# Side-chain replacements in a minibinder against a Bacillus exosporium protein

The target is the exosporium leader peptide-containing protein from Bacillus.

Target sequence: MPKENHFNSHEILHGAALDPSSIGPTLPPIPTFTIPTGPTGDTGPTGDTGPTGITGSTGPSGFGSLYSDLTLITAPVGPLDFTITGPALNTVPDTVTDTITVLNSGVYEVTAGVIVETQASGVNINFVIQAGGTDLDGSYFFTSLPSNSRQTLGKTVQANLSAGTQVTVIIQGGAAQNFYRSASLTVTLLS

Starting binder: GYSVKAENGKYLYSDDDYVLLFKDDKLYFINLKTGKIRSVPFTAESDLTEEQIKIILKLFKSQ

The two are predicted to dock like this:
């Protein structure tokens, strides 16, 4: 089992790096890691959600989603933090960058949502959905929330996105630290 | 470095430094020098174009 401090810790893996494919001063042999095989006997679903139906494919598909659970997140202004990747097709939702990358160009339905909370102090907090670092038209949503309160906010827009565009949700204004939970971001290719 | 074995996986890209592969509805990005692995859910990947693979590689390499 690989050490947990870790593959992302280059210095640790160099110590265990006994790989005959290495050139130079690496330690031989480097462990071969194996990507887990699925359940016994089966390597993939027998799903038939593909184009086998008579509904007919009418162009590329695409959707993607990012979420956070009910755990309270505390964060400054900037990108909304997601902890859960949801369903995805032809998109790459990524909780490390807090982005959904679209792989097909087209018009997308884009939806964001979040529960904002306050504790001892109220907040004026505002959000925007960005694509490639640019604010999407009509995607601002905001509230003025008194102390010891919570509110669900969100917005849905349609946007023409180029392949490779990264979609994010940004806290554009708020307190030094903002409190939220149950964040969501979804994209769905319409055309 | 490191080497990769992925039973029933599909290799989408490889060079001396990196492997990108698809297996069990996930993309795996593997740094062969450090052994670091990133994975994300993904479906319908068997038809990825060279341009789409380039987009995915750019995403993973920027981290």
């Amino acid at each position: 089992m690989p050490k947990e401090n870790h593959f992302n810790s280059h210095e640790i893996l160099h110590g265990a790096a006994l790989d005959p494919s290495s050139i130079g001063p690496t330690l031989p042999p480097i462990p071969t890691f194996t990507i887990p095989t699925g359940p016994t006997g089966d390597t993939g679903p027998t799903g038939d959600t593909g184009p086998t139906g008579i509904t007919g494919s009418t162009g590329p598909s695409g959707f993607g989603s990012l979420y956070s659970d009910l755990t309270l997140i505390t964060a400054p202004v900037g990108p909304l933090d997601f902890t859960i990747t949801g369903p995805a097709l032809n998109t790459v939702p990524d909780t490390v960058t807090d982005t959904i990358t679209v792989l097909n160009s087209g018009v997308y339905e884009v939806t964001a949502g979040v529960i904002v909370e306050t504790q001892a102090s109220g907040v004026n907090i505002n959000f925007v959905i960005q694509a490639g670092g640019t604010d999407l038209d009509g995607s601002y949503f905001f509230t003025s929330l008194p102390s010891n309160s919570r509110q669900t906010l969100g917005k849905t827009v349609q946007a023409n996105l180029s392949a490779g565009t990264q979609v994010t949700v940004i806290i554009q204004g708020g307190a030094a630290q903002n409190f939220y939970r149950s964040a969501s971001l979804t994209v769905t290719l319409l055309s | 470095g490191y080497s990769v074995k992925a039973e029933n996986g599909k290799y989408l890209y490889s060079d001396d430094d990196y492997v990108l592969l698809f297996k069990d509805d996930k993309l795996y990005f593997i740094n062969l020098k450090t052994g670091k692995i990133r994975s994300v859910p993904f479906t319908a990947e068997s038809d990825l174009t060279e341009e789409q693979i380039k987009i995915i590689l750019k995403l993973f390499k920027s981290q």

All structures and binding effects here are computational predictions, with no experimental measurement behind them.

## Lys5Glu, Ser14Glu and Glu45Asn

This mutant is predicted to be a better binder than the starting design. The pose shifts, and Glu5 keeps its contact with target Thr32 while adding backbone hydrogen bonds to Phe33 and Ile35. Binder Ser3 also pairs with that backbone, and binder Ala6 meets target Ile35. Asn45, unlike the glutamate, hydrogen-bonds to target Asn90 and Thr46, while Glu14 makes little contact. The credit cannot be divided, and all three replacements enter the incumbent, the best design so far.

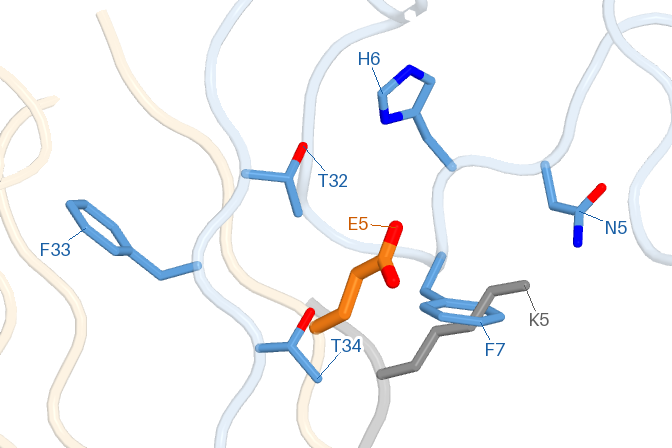
Lys5Glu near target Thr32, Phe33 and Thr34, with the old side chain gray, the new one orange and target residues blue. Only one of the repeated predictions is pictured each time, with dashes for its possible hydrogen bonds; the text follows the consensus of the predictions, so the two can differ.

## Glu5Asn and Ile37Val

When modelled, this mutant binds about as strongly as the incumbent, which stays. Asn5 gives up the contacts with target Thr32, Phe33 and Ile35, and the shorter Val37 no longer reaches target Phe33. These contacts therefore appear dispensable.

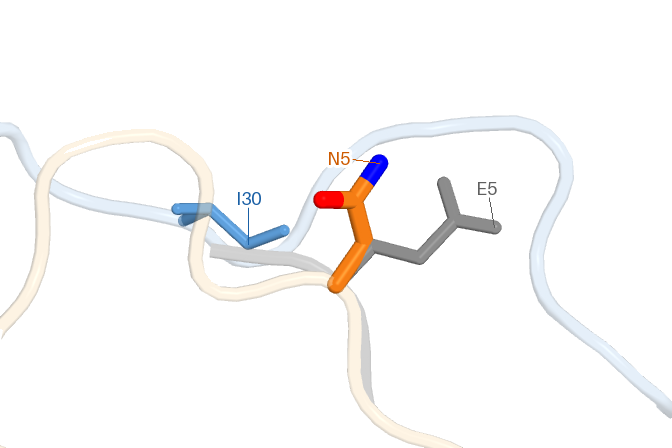
Glu5Asn with target Ile30, the old binder laid onto the new pose.

## Gly9Ala, Asp25Gly, Ile30Phe and Ile37Val

These replacements make predicted binding stronger, and all four are carried forward. Binder Ile30 rested against target Phe33 alone, whereas Phe30 reaches both Phe33 and Ile35. Val37 retains contact with target Phe33, and Ala9 and Gly25 have no lasting partners. An aromatic ring spanning two hydrophobic side chains is a plausible source of the gain, though it is not tested alone.

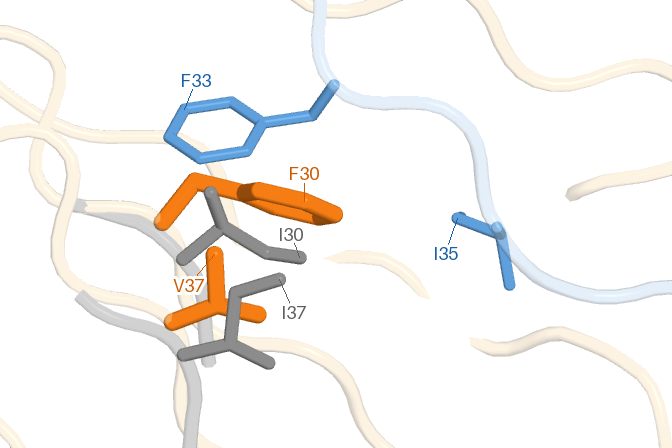
Ile30Phe and Ile37Val beside target Phe33 and Ile35.

## Lys23Gln, Ala44His and Ile55Asn

The mutant is computed to be a worse binder than the incumbent and is set aside. Ile55, on the binder's helix, lies against target Leu103, Ala163 and Gly164, but Asn55 keeps only Gly164. Contacts at binder positions 23 and 44 hardly change, so a polar amide on a nonpolar patch probably contributes to the loss.

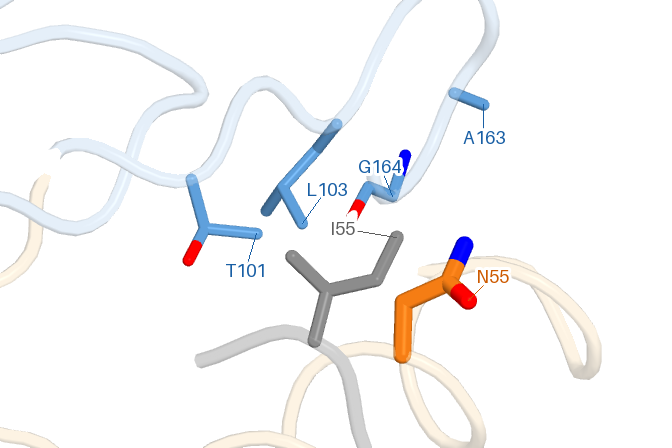
Ile55Asn with target Thr101, Leu103, Ala163 and Gly164.

## Lys23Gln and Leu48Ile

On evaluation, this mutant is expected to bind more weakly than the incumbent. Binder position 23 trades target Ile35 for target Ile30, and binder Ala6 also leaves Ile35. Ile48 loses the leucine's faint contact with target Leu103. Either replacement could be responsible, and neither is kept.

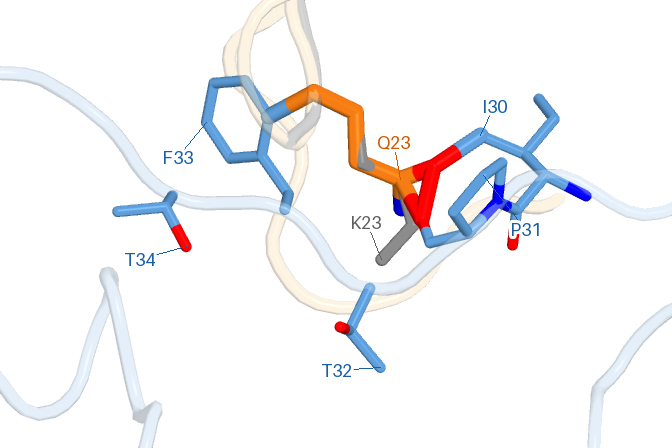
Lys23Gln with target Ile30 through Thr34, the old binder laid onto the new pose.

## Phe30Trp, Val40Ile and Leu48Gln

Together these make predicted binding much weaker. The binder adopts a different pose, with Trp30 holding neither target Phe33 nor Ile35. Binder positions 40 and 48 only graze the target before and after. The indole may be too bulky for the space that phenylalanine fills, although the other replacements could share the blame.

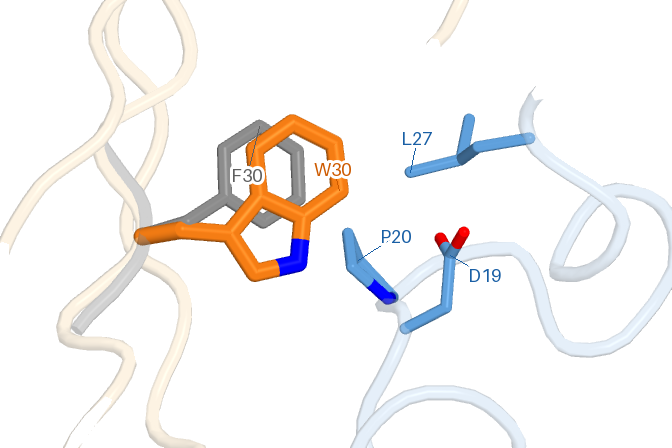
Phe30Trp with target Asp19, Pro20 and Leu27, the old binder laid onto the new pose.

## Glu5Lys and Val37Ile

This double reversion is predicted to be about as good a binder as the incumbent and is not adopted. Lys5 only brushes target Thr32, Ile37 loses target Phe33, and binder Asn45 gains a hydrogen bond to target Ser61. Tolerance of lysine suggests that the negative charge at position 5 did not drive the first gain.

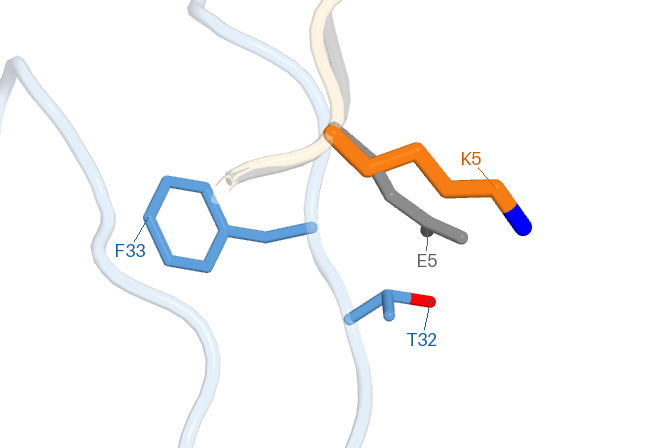
Glu5Lys with target Thr32 and Phe33, the old binder laid onto the new pose.

## Lys23Asp, Lys26Ala and Thr43Glu

In the model, this mutant binds about as strongly as the incumbent, which is retained. Asp23 nearly loses target Ile35, and binder position 26 stays out of contact. Glu43 leaves target Leu89 but preserves the backbone hydrogen bond to Asn90, which needs no particular side chain. Lysine at binder position 23 thus seems inessential, despite both glutamine mutants faring worse.

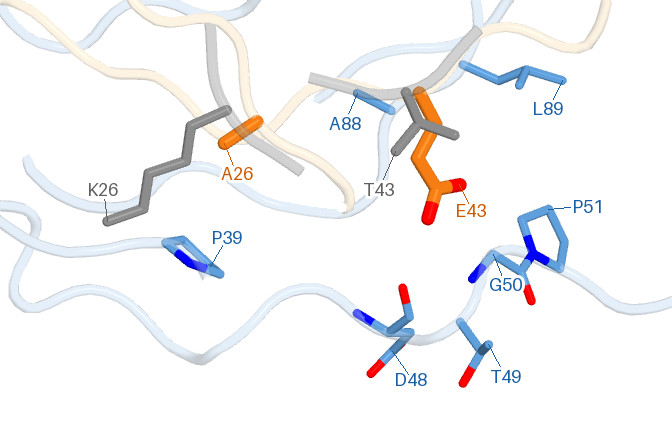
Thr43Glu and Lys26Ala with target residues including Pro39, Thr49, Ala88 and Leu89.

## Gly1Ile, Tyr28Phe and Ala44His

These replacements make computed binding weaker. Phe28 meets target Ile35 as the tyrosine did, and binder positions 1 and 44 remain marginal, so the contacts do not explain the result. His44 has now appeared in two weaker mutants, though never alone.

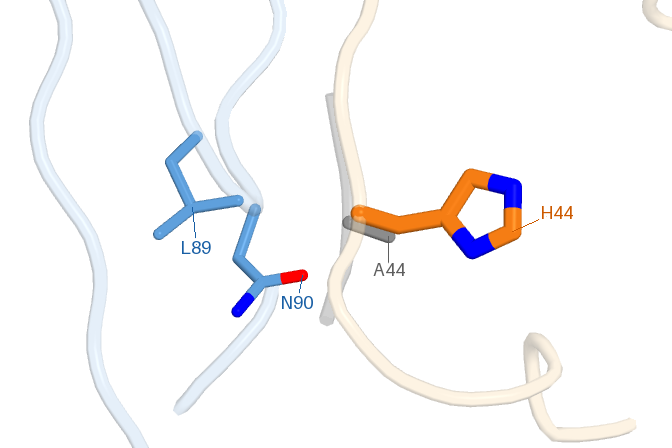
Ala44His with target Leu89 and Asn90, the old binder laid onto the new pose.

## Ser3Ala and Asn45Tyr

This mutant is predicted to be a far worse binder than the incumbent. Ala3 keeps its backbone pairing but lacks the hydroxyl that bonded to target Thr32. Tyr45 loses the asparagine's hydrogen bond to target Asn90 and only skims Leu89. Small polar side chains seem to suit these loops, although the two losses cannot be separated.

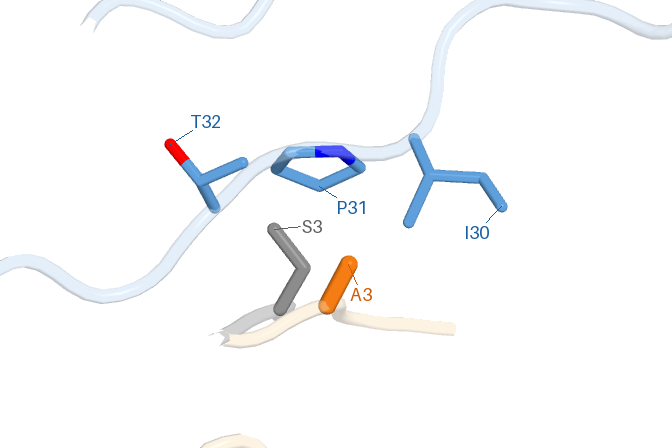
Ser3Ala beside target Ile30, Pro31 and Thr32.

## Arg38Val, Asn45Lys and Gln63Met

Once modelled, this mutant binds far more weakly than the incumbent and cannot be placed reliably on the target. In the incumbent, Arg38 forms a salt bridge with target Asp94, Gln63 hydrogen-bonds to the same aspartate, and Asn45 bonds to target Asn90. Replacing these polar partners together probably removes much of what orients the binder.

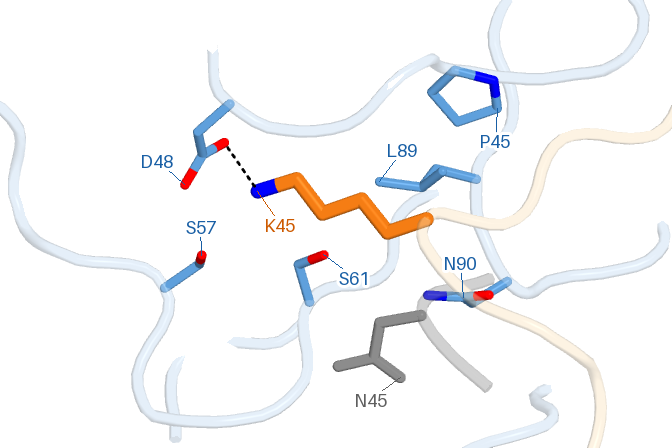
Asn45Lys with target residues including Ser61, Leu89 and Asn90.

## Glu5Asp, Arg38Leu, Phe42Leu and Leu59Val

This set makes predicted binding much weaker, again leaving no trustworthy pose. Leu38 cannot form the salt bridge to target Asp94. The replacements also shrink binder Phe42, which covers target Val92 and Leu103, and binder Leu59, which meets Val92. Lost charge pairing and thinner hydrophobic packing may both contribute.

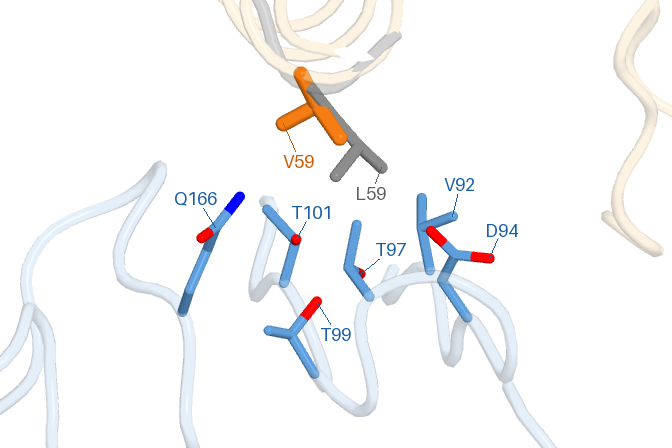
Leu59Val with target Val92, Asp94 and Thr97, the mutant laid onto the earlier design's pose.

## Lys58Asp and Leu59Lys

The mutant is predicted to be a better binder and becomes the incumbent. Lys59 preserves the leucine's contact with target Val92 and adds a salt bridge to Asp94, against which binder Val40 now also settles. Binder position 58 has no steady contact before or after. Lysine probably suits position 59 because its hydrocarbon stem can cover the valine while its amine reaches the carboxylate, though an indirect effect of Asp58 remains possible.

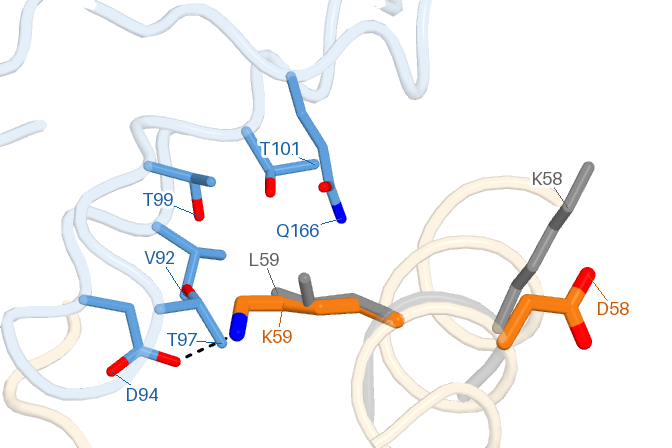
Leu59Lys and Lys58Asp with target Val92, Asp94 and Thr97, the old binder laid onto the new pose.

## Ala6Leu and Phe30Met

On evaluation, this mutant is expected to bind more weakly than the new incumbent. It takes a different pose, in which Leu6 loses target Ile35 and Met30 loses both Phe33 and Ile35. Leucine may crowd a site that fits alanine, and flexible methionine may be a poor substitute for a flat ring.

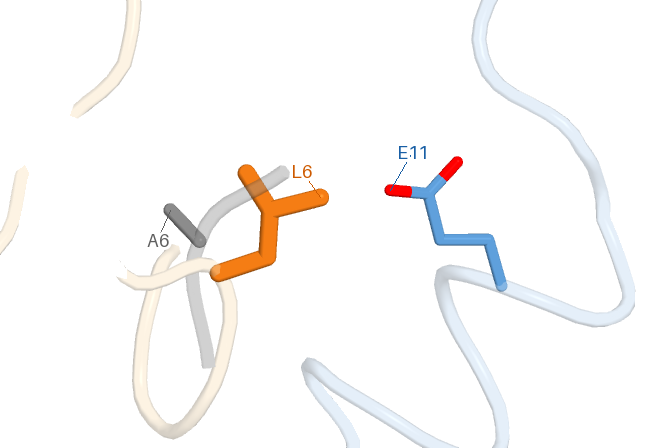
Ala6Leu with target Glu11, the old binder laid onto the new pose.

## Phe30Val and Leu48Tyr

This pair makes computed binding much weaker. Val30 reaches neither target Phe33 nor Ile35, while Tyr48 stays peripheral. As the pose shifts, binder Val40 leaves target Val92 and binder Thr43 loses its bond to target Asn90. Valine is probably too short, but Tyr48 may matter too, since every mutant replacing binder Leu48 fares worse.

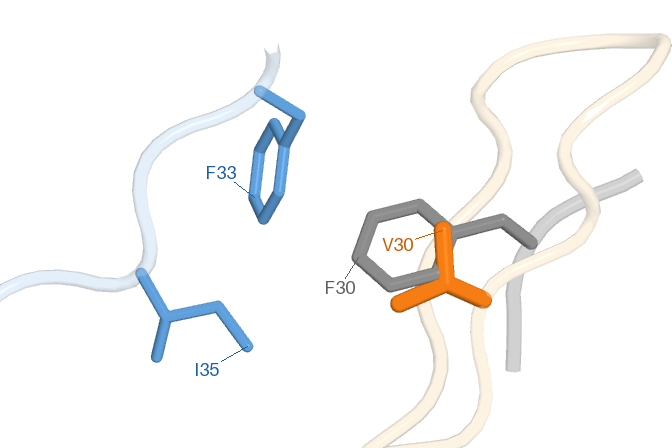
Phe30Val beside target Phe33 and Ile35.

## Glu5Ala and Val40Ser

This mutant is predicted to be a far worse binder than the incumbent, with no dependable pose. Binder Glu5 has only glancing contacts, whereas Val40 sits against target Val92 and Asp94. Because position 5 tolerated asparagine and lysine, the small, polar Ser40 is the likelier cause.

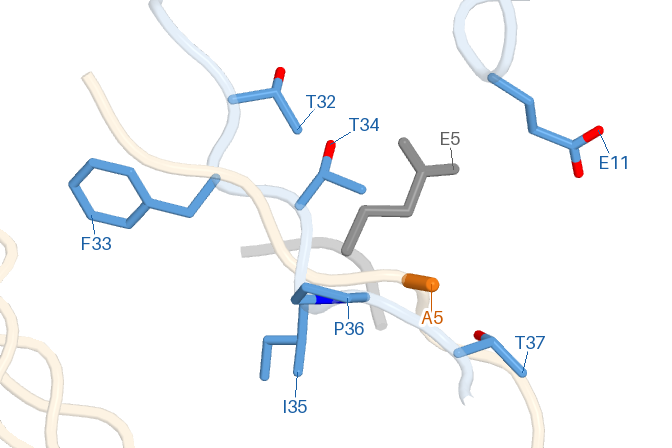
Glu5Ala with target Glu11 and Thr32 through Thr37, the mutant laid onto the earlier design's pose.

## What this target wants from a binder

The best design is the incumbent established by Lys58Asp and Leu59Lys, which is predicted to bind far better than the start. It also carries Lys5Glu, Gly9Ala, Ser14Glu, Asp25Gly, Ile30Phe, Ile37Val and Glu45Asn.

Final binder: GYSVEAENAKYLYEDDDYVLLFKDGKLYFFNLKTGKVRSVPFTANSDLTEEQIKIILDKFKSQ

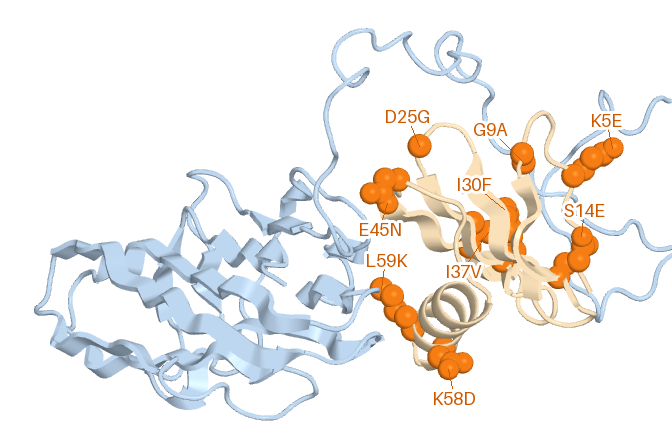
The final complex, with the target pale blue, the binder pale orange and side chains that differ from the start as orange spheres.

Because replacements always come in groups, the preferences of single positions are inferences. At the target's Phe33 and Ile35 loop, the predictions favor hydrophobic cover, with phenylalanine at binder position 30 ahead of isoleucine, valine, methionine or tryptophan. Small residues accompany it: binder Ser3 pairs with the loop's backbone, and Ala6 rests on target Ile35.

Around target Asp94, the predictions favor long, positive side chains, supplied by binder Arg38 and Lys59. Target Val92 and Leu103 call for nonpolar partners such as binder Val40, Phe42 and Ile55, and target Asn90 for a compact hydrogen-bonding partner, binder Asn45.

Binder positions 5, 26, 37 and 43 accept some variation. The predictions disfavor polar residues at 40 and 55, longer side chains at 6 and 45, and loss of the charge at 38. With less structural explanation, they also count against histidine at 44, glutamine at 23 and replacing Leu48.